# Reshaping a nanobody against a bacterial DUF6970 protein

The starting design was a 117-residue nanobody modelled against a bacterial DUF6970 domain-containing protein, lying across several target loops and reaching a helix with its CDR3.

Target sequence: MYRLGILVFFLLLAGCSSGTQSENPKWVDRMIHQFESEPVGNPPQSIWRYEYQGQIVYYVPPQCCDQFSSLYDAGGDVICAPDGGLTGSGDGRCKDFISQRTAETLIWEDPGTR

Starting nanobody: QVQLQESGGGLVQPGGSLRLSCAASGSISNAYGVGWYRQAPGKQREPVAISVGDSHTEYAEPVKGRFTISRDNAQNKVYLQMNSLKPEDTAVYYCWLQLRGNPLSSWGQGTQVTVSS

Modelled complex:
Amino acid sequence: MYRLGILVFFLLLAGCSSGTQSENPKWVDRMIHQFESEPVGNPPQSIWRYEYQGQIVYYVPPQCCDQFSSLYDAGGDVICAPDGGLTGSGDGRCKDFISQRTAETLIWEDPGTR
Amino acid sequence: QVQLQESGGGLVQPGGSLRLSCAASGSISNAYGVGWYRQAPGKQREPVAISVGDSHTEYAEPVKGRFTISRDNAQNKVYLQMNSLKPEDTAVYYCWLQLRGNPLSSWGQGTQVTVSS
Repeated sequence: MYRLGILVFFLLLAGCSSGTQSENPKWVDRMIHQFESEPVGNPPQSIWRYEYQGQIVYYVPPQCCDQFSSLYDAGGDVICAPDGGLTGSGDGRCKDFISQRTAETLIWEDPGTR
Repeated sequence: QVQLQESGGGLVQPGGSLRLSCAASGSISNAYGVGWYRQAPGKQREPVAISVGDSHTEYAEPVKGRFTISRDNAQNKVYLQMNSLKPEDTAVYYCWLQLRGNPLSSWGQGTQVTVSS
């Protein structure tokens, strides 16, 4: 991307990408704005990206106390709750997420200073 | 964003019953999750009865056997039947909704339940 600009002069490019790896889907940006407009969570909210079952997914960890986590596909549709809830075991639909997820990337973390 | 409005709270004696209702401003037929949370003075908001996915329903241990979550998709309503109420159930009760295709969940404004003799 920009760090691979060894060919920058060659590229003169209109397509030097708004950096697909550095840009969030619009629904993720909307979620960040929503969290920023709310009181700081407990723990502070965060959004993580993973690869899971060959797909890009987004994970929002559970809030206290016994709330469910959320796992979203790349389009923002909820897939499951991998963990959290009253038992800590989520909704039972993606039991292998923790063991199978890869490419962990922090997308956003609430700084907690408001 | 779907709006939620709770009703049915009030003052009730110990051992009494209340039925909370949550009216959604849009369809809930394809909801991923519906639920009820509560917040007592000085405490953090906690789940009471949550139904997610196809049929995964959980109840907080203090309310098991006394509370029942249900919903009416035709009327876009979620209910909480609360029986055998105790003073410890005193709290503001909030409706929660997560629609499929919408990454943001929705919360109601809350309804007060007070259990006192």

All structures and effects on binding here were computed predictions, not measurements. Numbering runs sequentially along each chain, without an antibody scheme.

In CDR1, Tyr32 rested on target Val78 and Cys80 and hydrogen-bonded to Asp91 and the Ala81 backbone. In CDR2, Ile50, Val52 and Glu58 gathered around target Phe68, while His56 and Glu58 hydrogen-bonded to the target backbone at Gly90 and Leu86. Framework residues Tyr37, Gln44 and Pro47 met target Gln67, Asn42 and Asp66. In CDR3, the backbones of Gly101 and Pro103 bonded to target Asp77 and Tyr72, and Pro103 and Leu104 lay against the helix at target Trp27, Met31 and Gln34.

Each mutant was made from the best design so far, called the parent.

## N102S

N102S, compared with the parent, was predicted to reduce affinity. Binder Asn102 had only grazed target Gly76, which did not explain why the mutant could not be placed reliably.

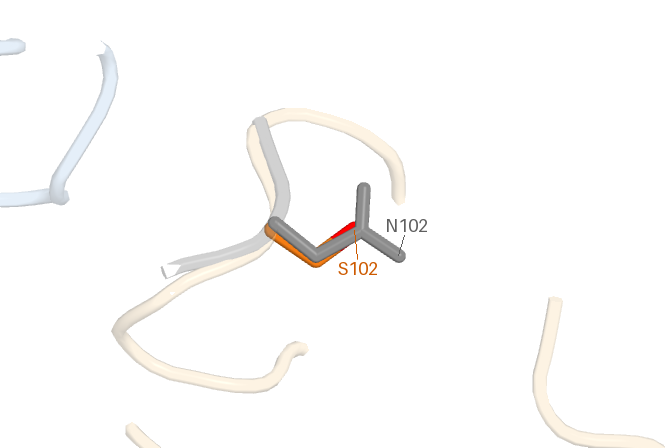
N102S, with no target residue near enough to draw; close-ups show old side chains in gray, new ones in orange and target residues in blue. Dashes in these pictures mark polar contacts in a single prediction; a bond that most other predictions lack is treated as absent in the text.

## L104W

Swapping in L104W left a weaker predicted binder. Leucine had touched target Met31 and Gln34; tryptophan added a hydrogen bond to Gln34 but lost Met31. The broad ring probably fitted this helix less well.

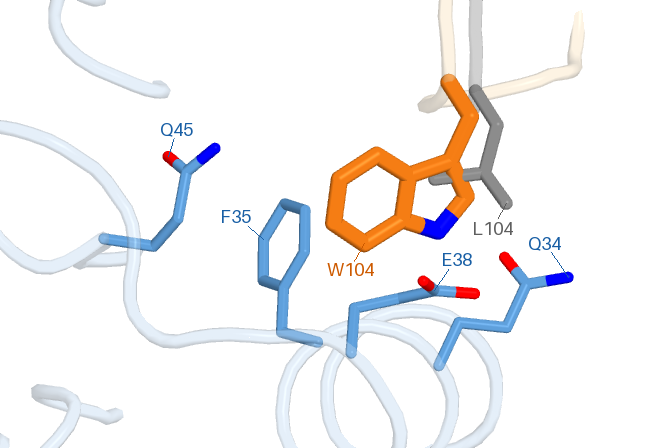
L104W near target Gln34, Phe35, Glu38 and Gln45, with the parent laid onto the mutant's pose.

## V52Y, G101R and P103L

The V52Y/G101R/P103L mutant was modelled as a far weaker binder, with no dependable placement. It altered the binder residues meeting target Phe68, Asp77 and Trp27 at once. Added bulk may have crowded the interface, but no single replacement could be blamed.

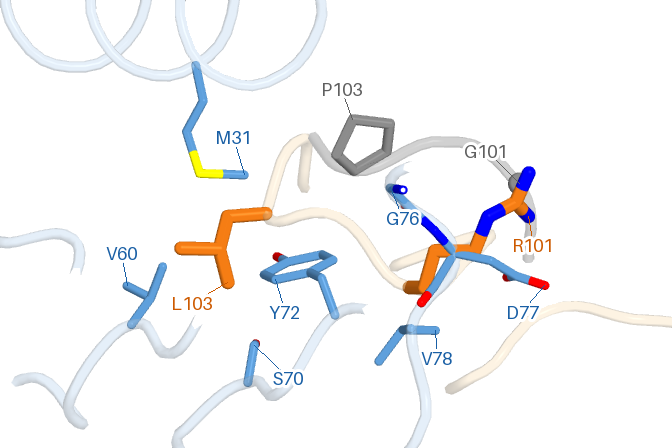
P103L and G101R laid onto the parent's pose, near target Met31, Tyr72, Asp77 and Val78.

## V52I, R100T and P103E

For V52I, R100T and P103E together, predicted binding was lower. Binder Ile52 and Thr100 kept their predecessors' contacts. Glu103 gained a salt bridge to target Arg30 but lost proline's packing and backbone bond with target Tyr72. Hydrogen bonds to target Asn42 and Gly90 also vanished, and the new charge pair apparently did not compensate.

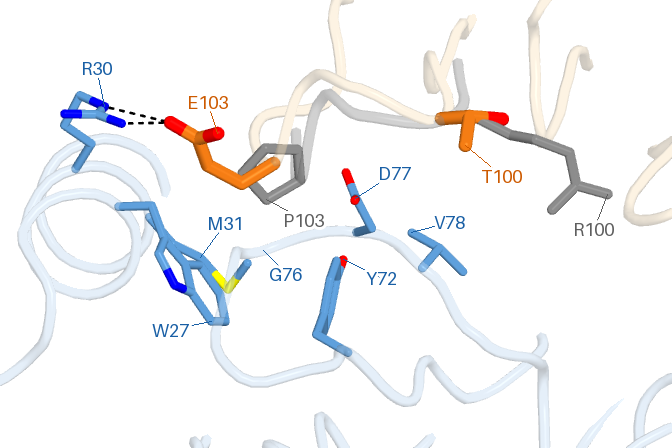
P103E and R100T near target Trp27, Arg30, Tyr72, Asp77 and Val78.

## D54N

The computed outcome of D54N was a less stable complex. The replacement removed a negative charge from CDR2, but neither side chain held a steady target contact, so contacts did not explain the loss.

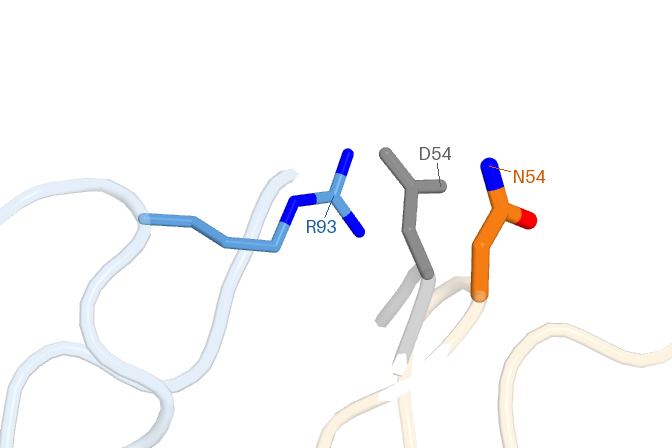
D54N near target Arg93.

## Y32V and P103I

With Y32V and P103I, predicted binding got much worse, and no reliable complex emerged. Valine lacks the ring and hydroxyl with which binder Tyr32 engaged the target, and isoleucine lacks proline's backbone constraint. Either loss could have mattered.

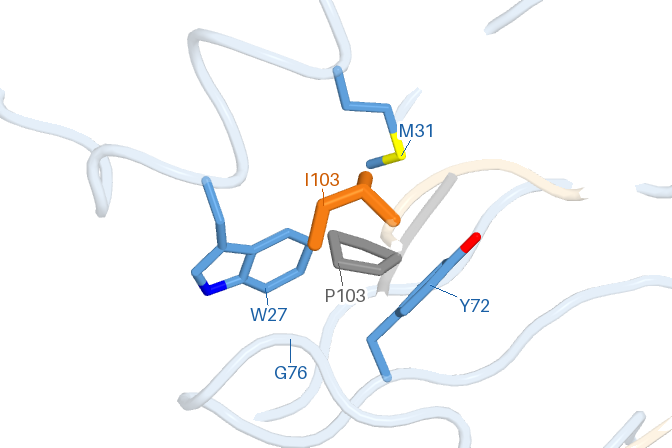
P103I near target Trp27, Met31, Tyr72 and Gly76.

## E58Q, Y59V and G101R

E58Q, Y59V and G101R together were predicted to reduce affinity. Binder Gln58 stayed on target Phe68 but bonded to the backbone of Gly90 instead of Leu86, while binder Val59 remained peripheral. Arg101 formed a salt bridge with target Asp77 in place of glycine's backbone bond. Contacts appeared elsewhere, but binder Gln44, Val52 and His56 each lost an interaction, suggesting an unfavorable shift in seating.

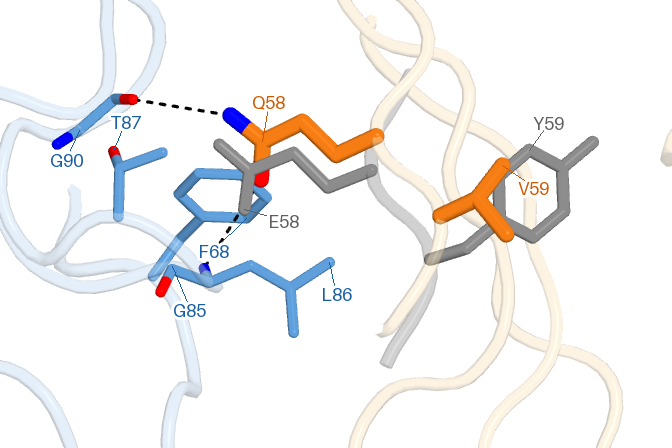
E58Q and Y59V near target Phe68, Leu86 and Gly90.

## Q98K and L104I

Swapping in Q98K and L104I gave a far stronger predicted binder, which replaced the starting design as parent. Binder Gln98 had merely brushed target Tyr72 and Val78; lysine hydrogen-bonded to the first and lay against the second. Its long hydrocarbon stem and terminal amine plausibly suited this pair. Binder Ile104 kept leucine's partners, though this mutant alone could not separate the two replacements.

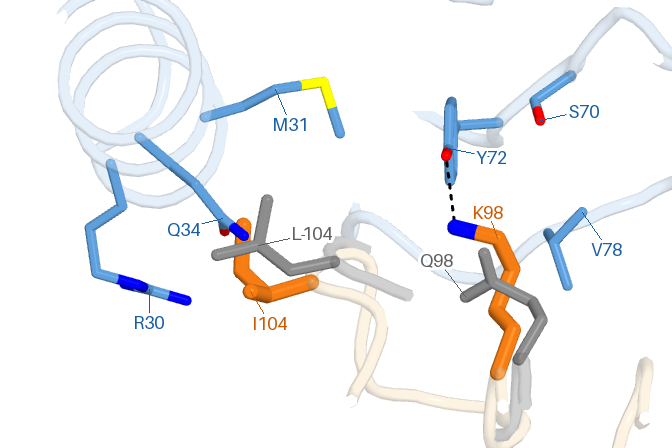
Q98K and L104I near target Met31, Gln34, Tyr72 and Val78.

## K98I and P103V

The K98I/P103V mutant was expected to bind far more weakly than its new parent, and its position was uncertain. Isoleucine cannot supply lysine's hydrogen bond to target Tyr72, and valine may have fitted target Trp27, Tyr72 and Gly76 less well than proline.

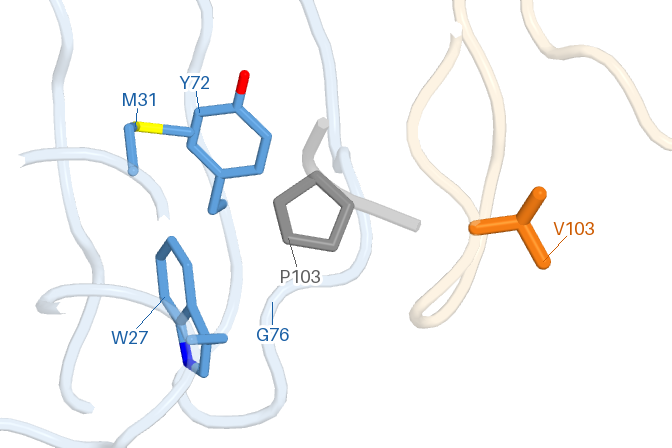
P103V laid onto the parent's pose, near target Trp27, Met31, Tyr72 and Gly76.

## Y32E and N102Q

For Y32E with N102Q, computed binding was much lower, without a trustworthy arrangement. Glutamate removed the ring from target Val78 and Cys80 and may have repelled target Asp91. Binder Asn102 had little contact, but its replacement could also have contributed.

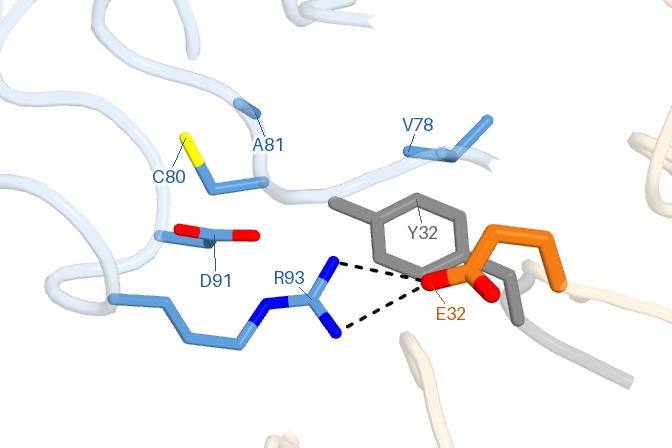
Y32E near target Val78, Cys80, Ala81 and Asp91.

## K98H and G101E

The predicted outcome of K98H with G101E was a much less stable complex. Binder His98 touched target Tyr72 and Val78 but lacked lysine's hydrogen bond. Glu101 lost glycine's backbone bond to target Asp77 and brought a like charge close to it. Both changes plausibly carried a cost.

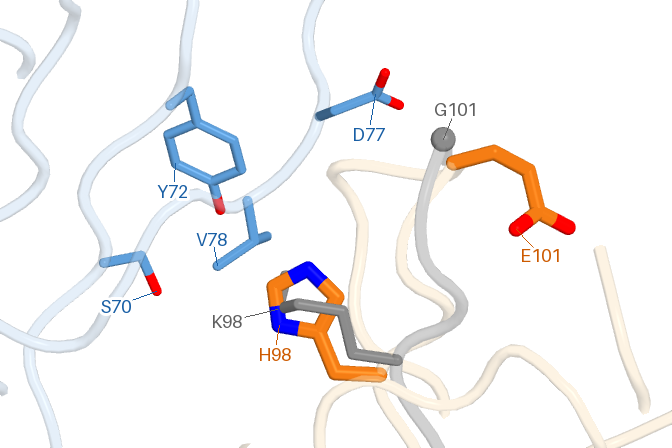
K98H and G101E near target Ser70, Tyr72, Asp77 and Val78.

## H56R

When it came to H56R, modelled binding got much worse. Arginine kept the bond to the target's Gly90 backbone but lost histidine's packing against Phe68 and Asp91. The parent's salt bridge from binder Asp54 to target Arg93 also disappeared. A compact ring seemed to suit this site better than a long, charged chain.

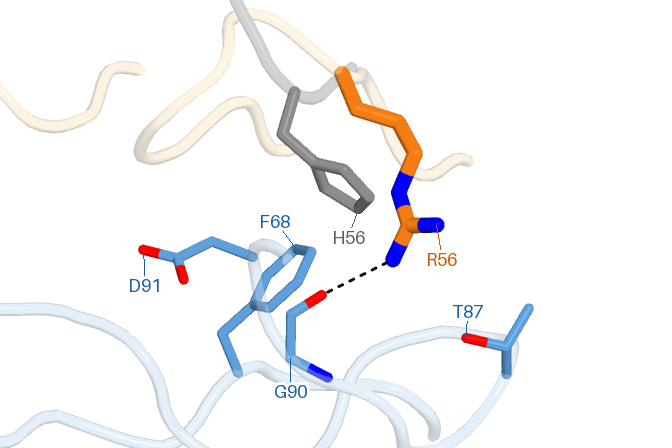
H56R near target Phe68, Thr87, Gly90 and Asp91.

## D54E

D54E was predicted to reduce affinity greatly. In this parent, binder Asp54 paired with target Arg93, whereas glutamate found no lasting partner. Since the charge was unchanged, side-chain length and geometry probably mattered.

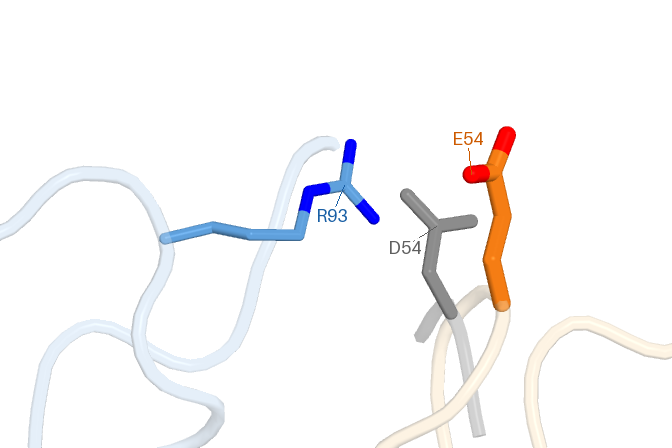
D54E near target Arg93.

## I104L

Swapping in I104L gave a stronger predicted binder, which became the parent. Leucine kept target Met31 and Gln34 and also reached Arg30, perhaps because it branches farther from the backbone. This design differed from the start only by Q98K, so the earlier large gain could now be credited to lysine.

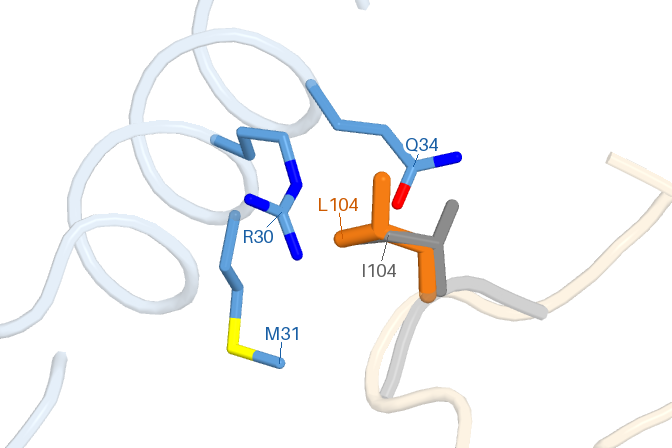
I104L near target Arg30, Met31 and Gln34.

## Y59R, R100K and S105Y

The Y59R/R100K/S105Y mutant was computed to be a far weaker binder and could not be positioned with confidence. Binder Tyr59 and Ser105 had only skimmed the target, and Lys100 retained the positive charge that had sat near target Arg93. These marginal contacts left the large loss unexplained.

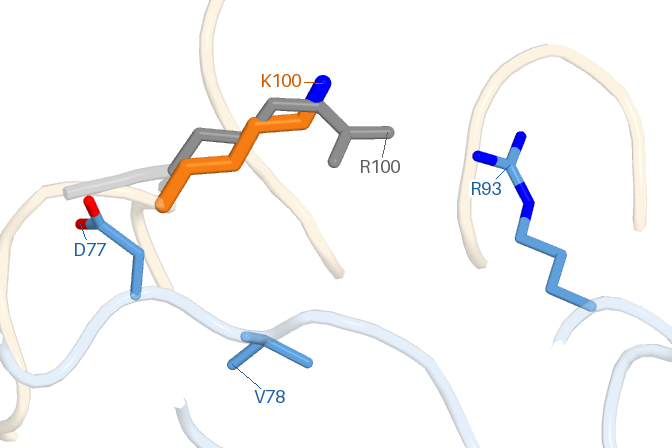
R100K near target Asp77, Val78 and Arg93.

## Y32A, G101L and S105K

For Y32A, G101L and S105K, predicted binding was much lower, with no convincing placement. Alanine could not reproduce tyrosine's packing or hydrogen bonds, and leucine may have disturbed the backbone bond to target Asp77. Lysine added charge at the rim, near target Gln34. Their separate effects were unresolved.

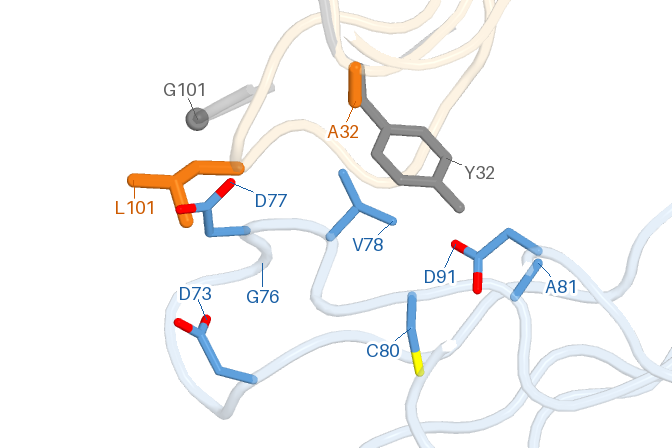
Y32A and G101L laid onto the parent's pose, near target Asp77, Val78, Cys80 and Asp91.

## V34M, N102S and L104I

The modelled outcome of V34M, N102S and L104I was a strongly destabilized complex. Binder Met34, like valine, made no steady target contact, and Ser102 stayed peripheral. Binder Ile104 lost target Arg30, while binder Gln44 let go of target Asn42. Ser102 and Ile104 had each been disfavored in single comparisons, so both probably contributed.

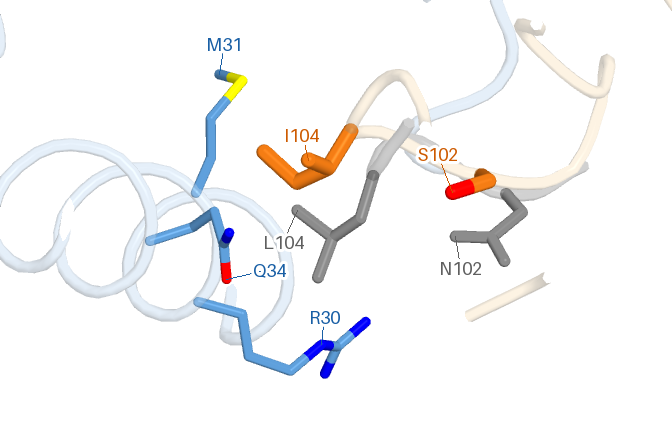
L104I and N102S near target Arg30, Met31 and Gln34.

## Y59I, N102D and S105D

With Y59I, N102D and S105D, predicted binding got better, and all three were kept. Contacts remained light: Ile59 with target Leu86, Asp102 with target Gly76, and Asp105 with target Gln34 and now Tyr72. The aspartates may have altered the shape or electrostatics of CDR3, but the contacts neither explained the gain nor singled out a replacement.

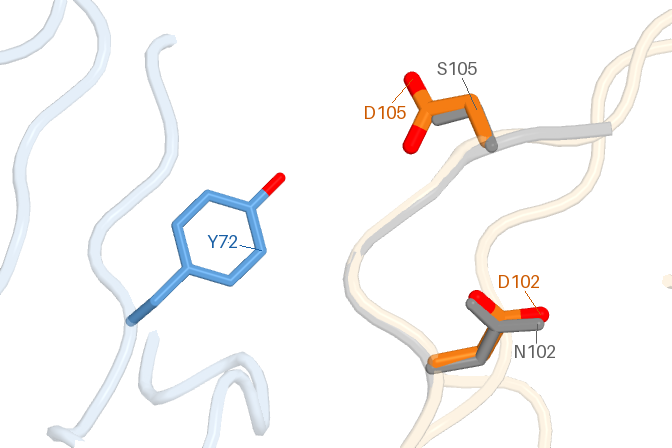
S105D and N102D near target Tyr72.

## The design with Y59I, Q98K, N102D and S105D

The best design overall carried these four replacements. It had a confidently modelled interface and was predicted to bind far better than the start.

Final nanobody: QVQLQESGGGLVQPGGSLRLSCAASGSISNAYGVGWYRQAPGKQREPVAISVGDSHTEIAEPVKGRFTISRDNAQNKVYLQMNSLKPEDTAVYYCWLKLRGDPLDSWGQGTQVTVSS

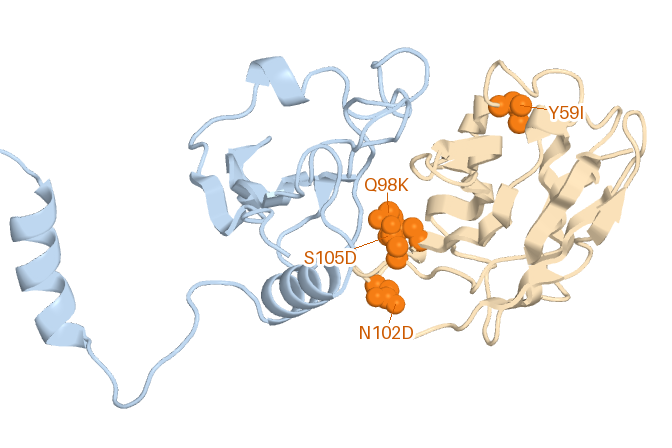
The final complex, with the target in pale blue, the binder in pale orange and the side chains changed by Y59I, Q98K, N102D and S105D as orange spheres.

## What this target wants from a binder

The predictions most clearly favored lysine at binder position 98, able to bond to target Tyr72 while lying against Val78. At binder position 104, they preferred leucine to isoleucine or tryptophan against the target helix. In CDR2, they favored histidine over arginine at 56, beside target Phe68 and Asp91, and aspartate over asparagine or glutamate at 54, although its salt bridge was not a steady feature of the final interface.

The favored interface also kept the binder's aromatic, hydrogen-bonding Tyr32, its Ile50, Val52 and Glu58 around target Phe68, and its framework contacts. Small Gly101 and rigid Pro103 held CDR3 close to the target. Every mutant that replaced Tyr32, Gly101 or Pro103 fared worse, though always alongside other changes, so the predictions argued for leaving them alone.

At the binder's rim, Ile59, Asp102 and Asp105 were favored as a set, whereas Ser102 alone was disfavored. Even positions with little target contact could not be assumed free to change.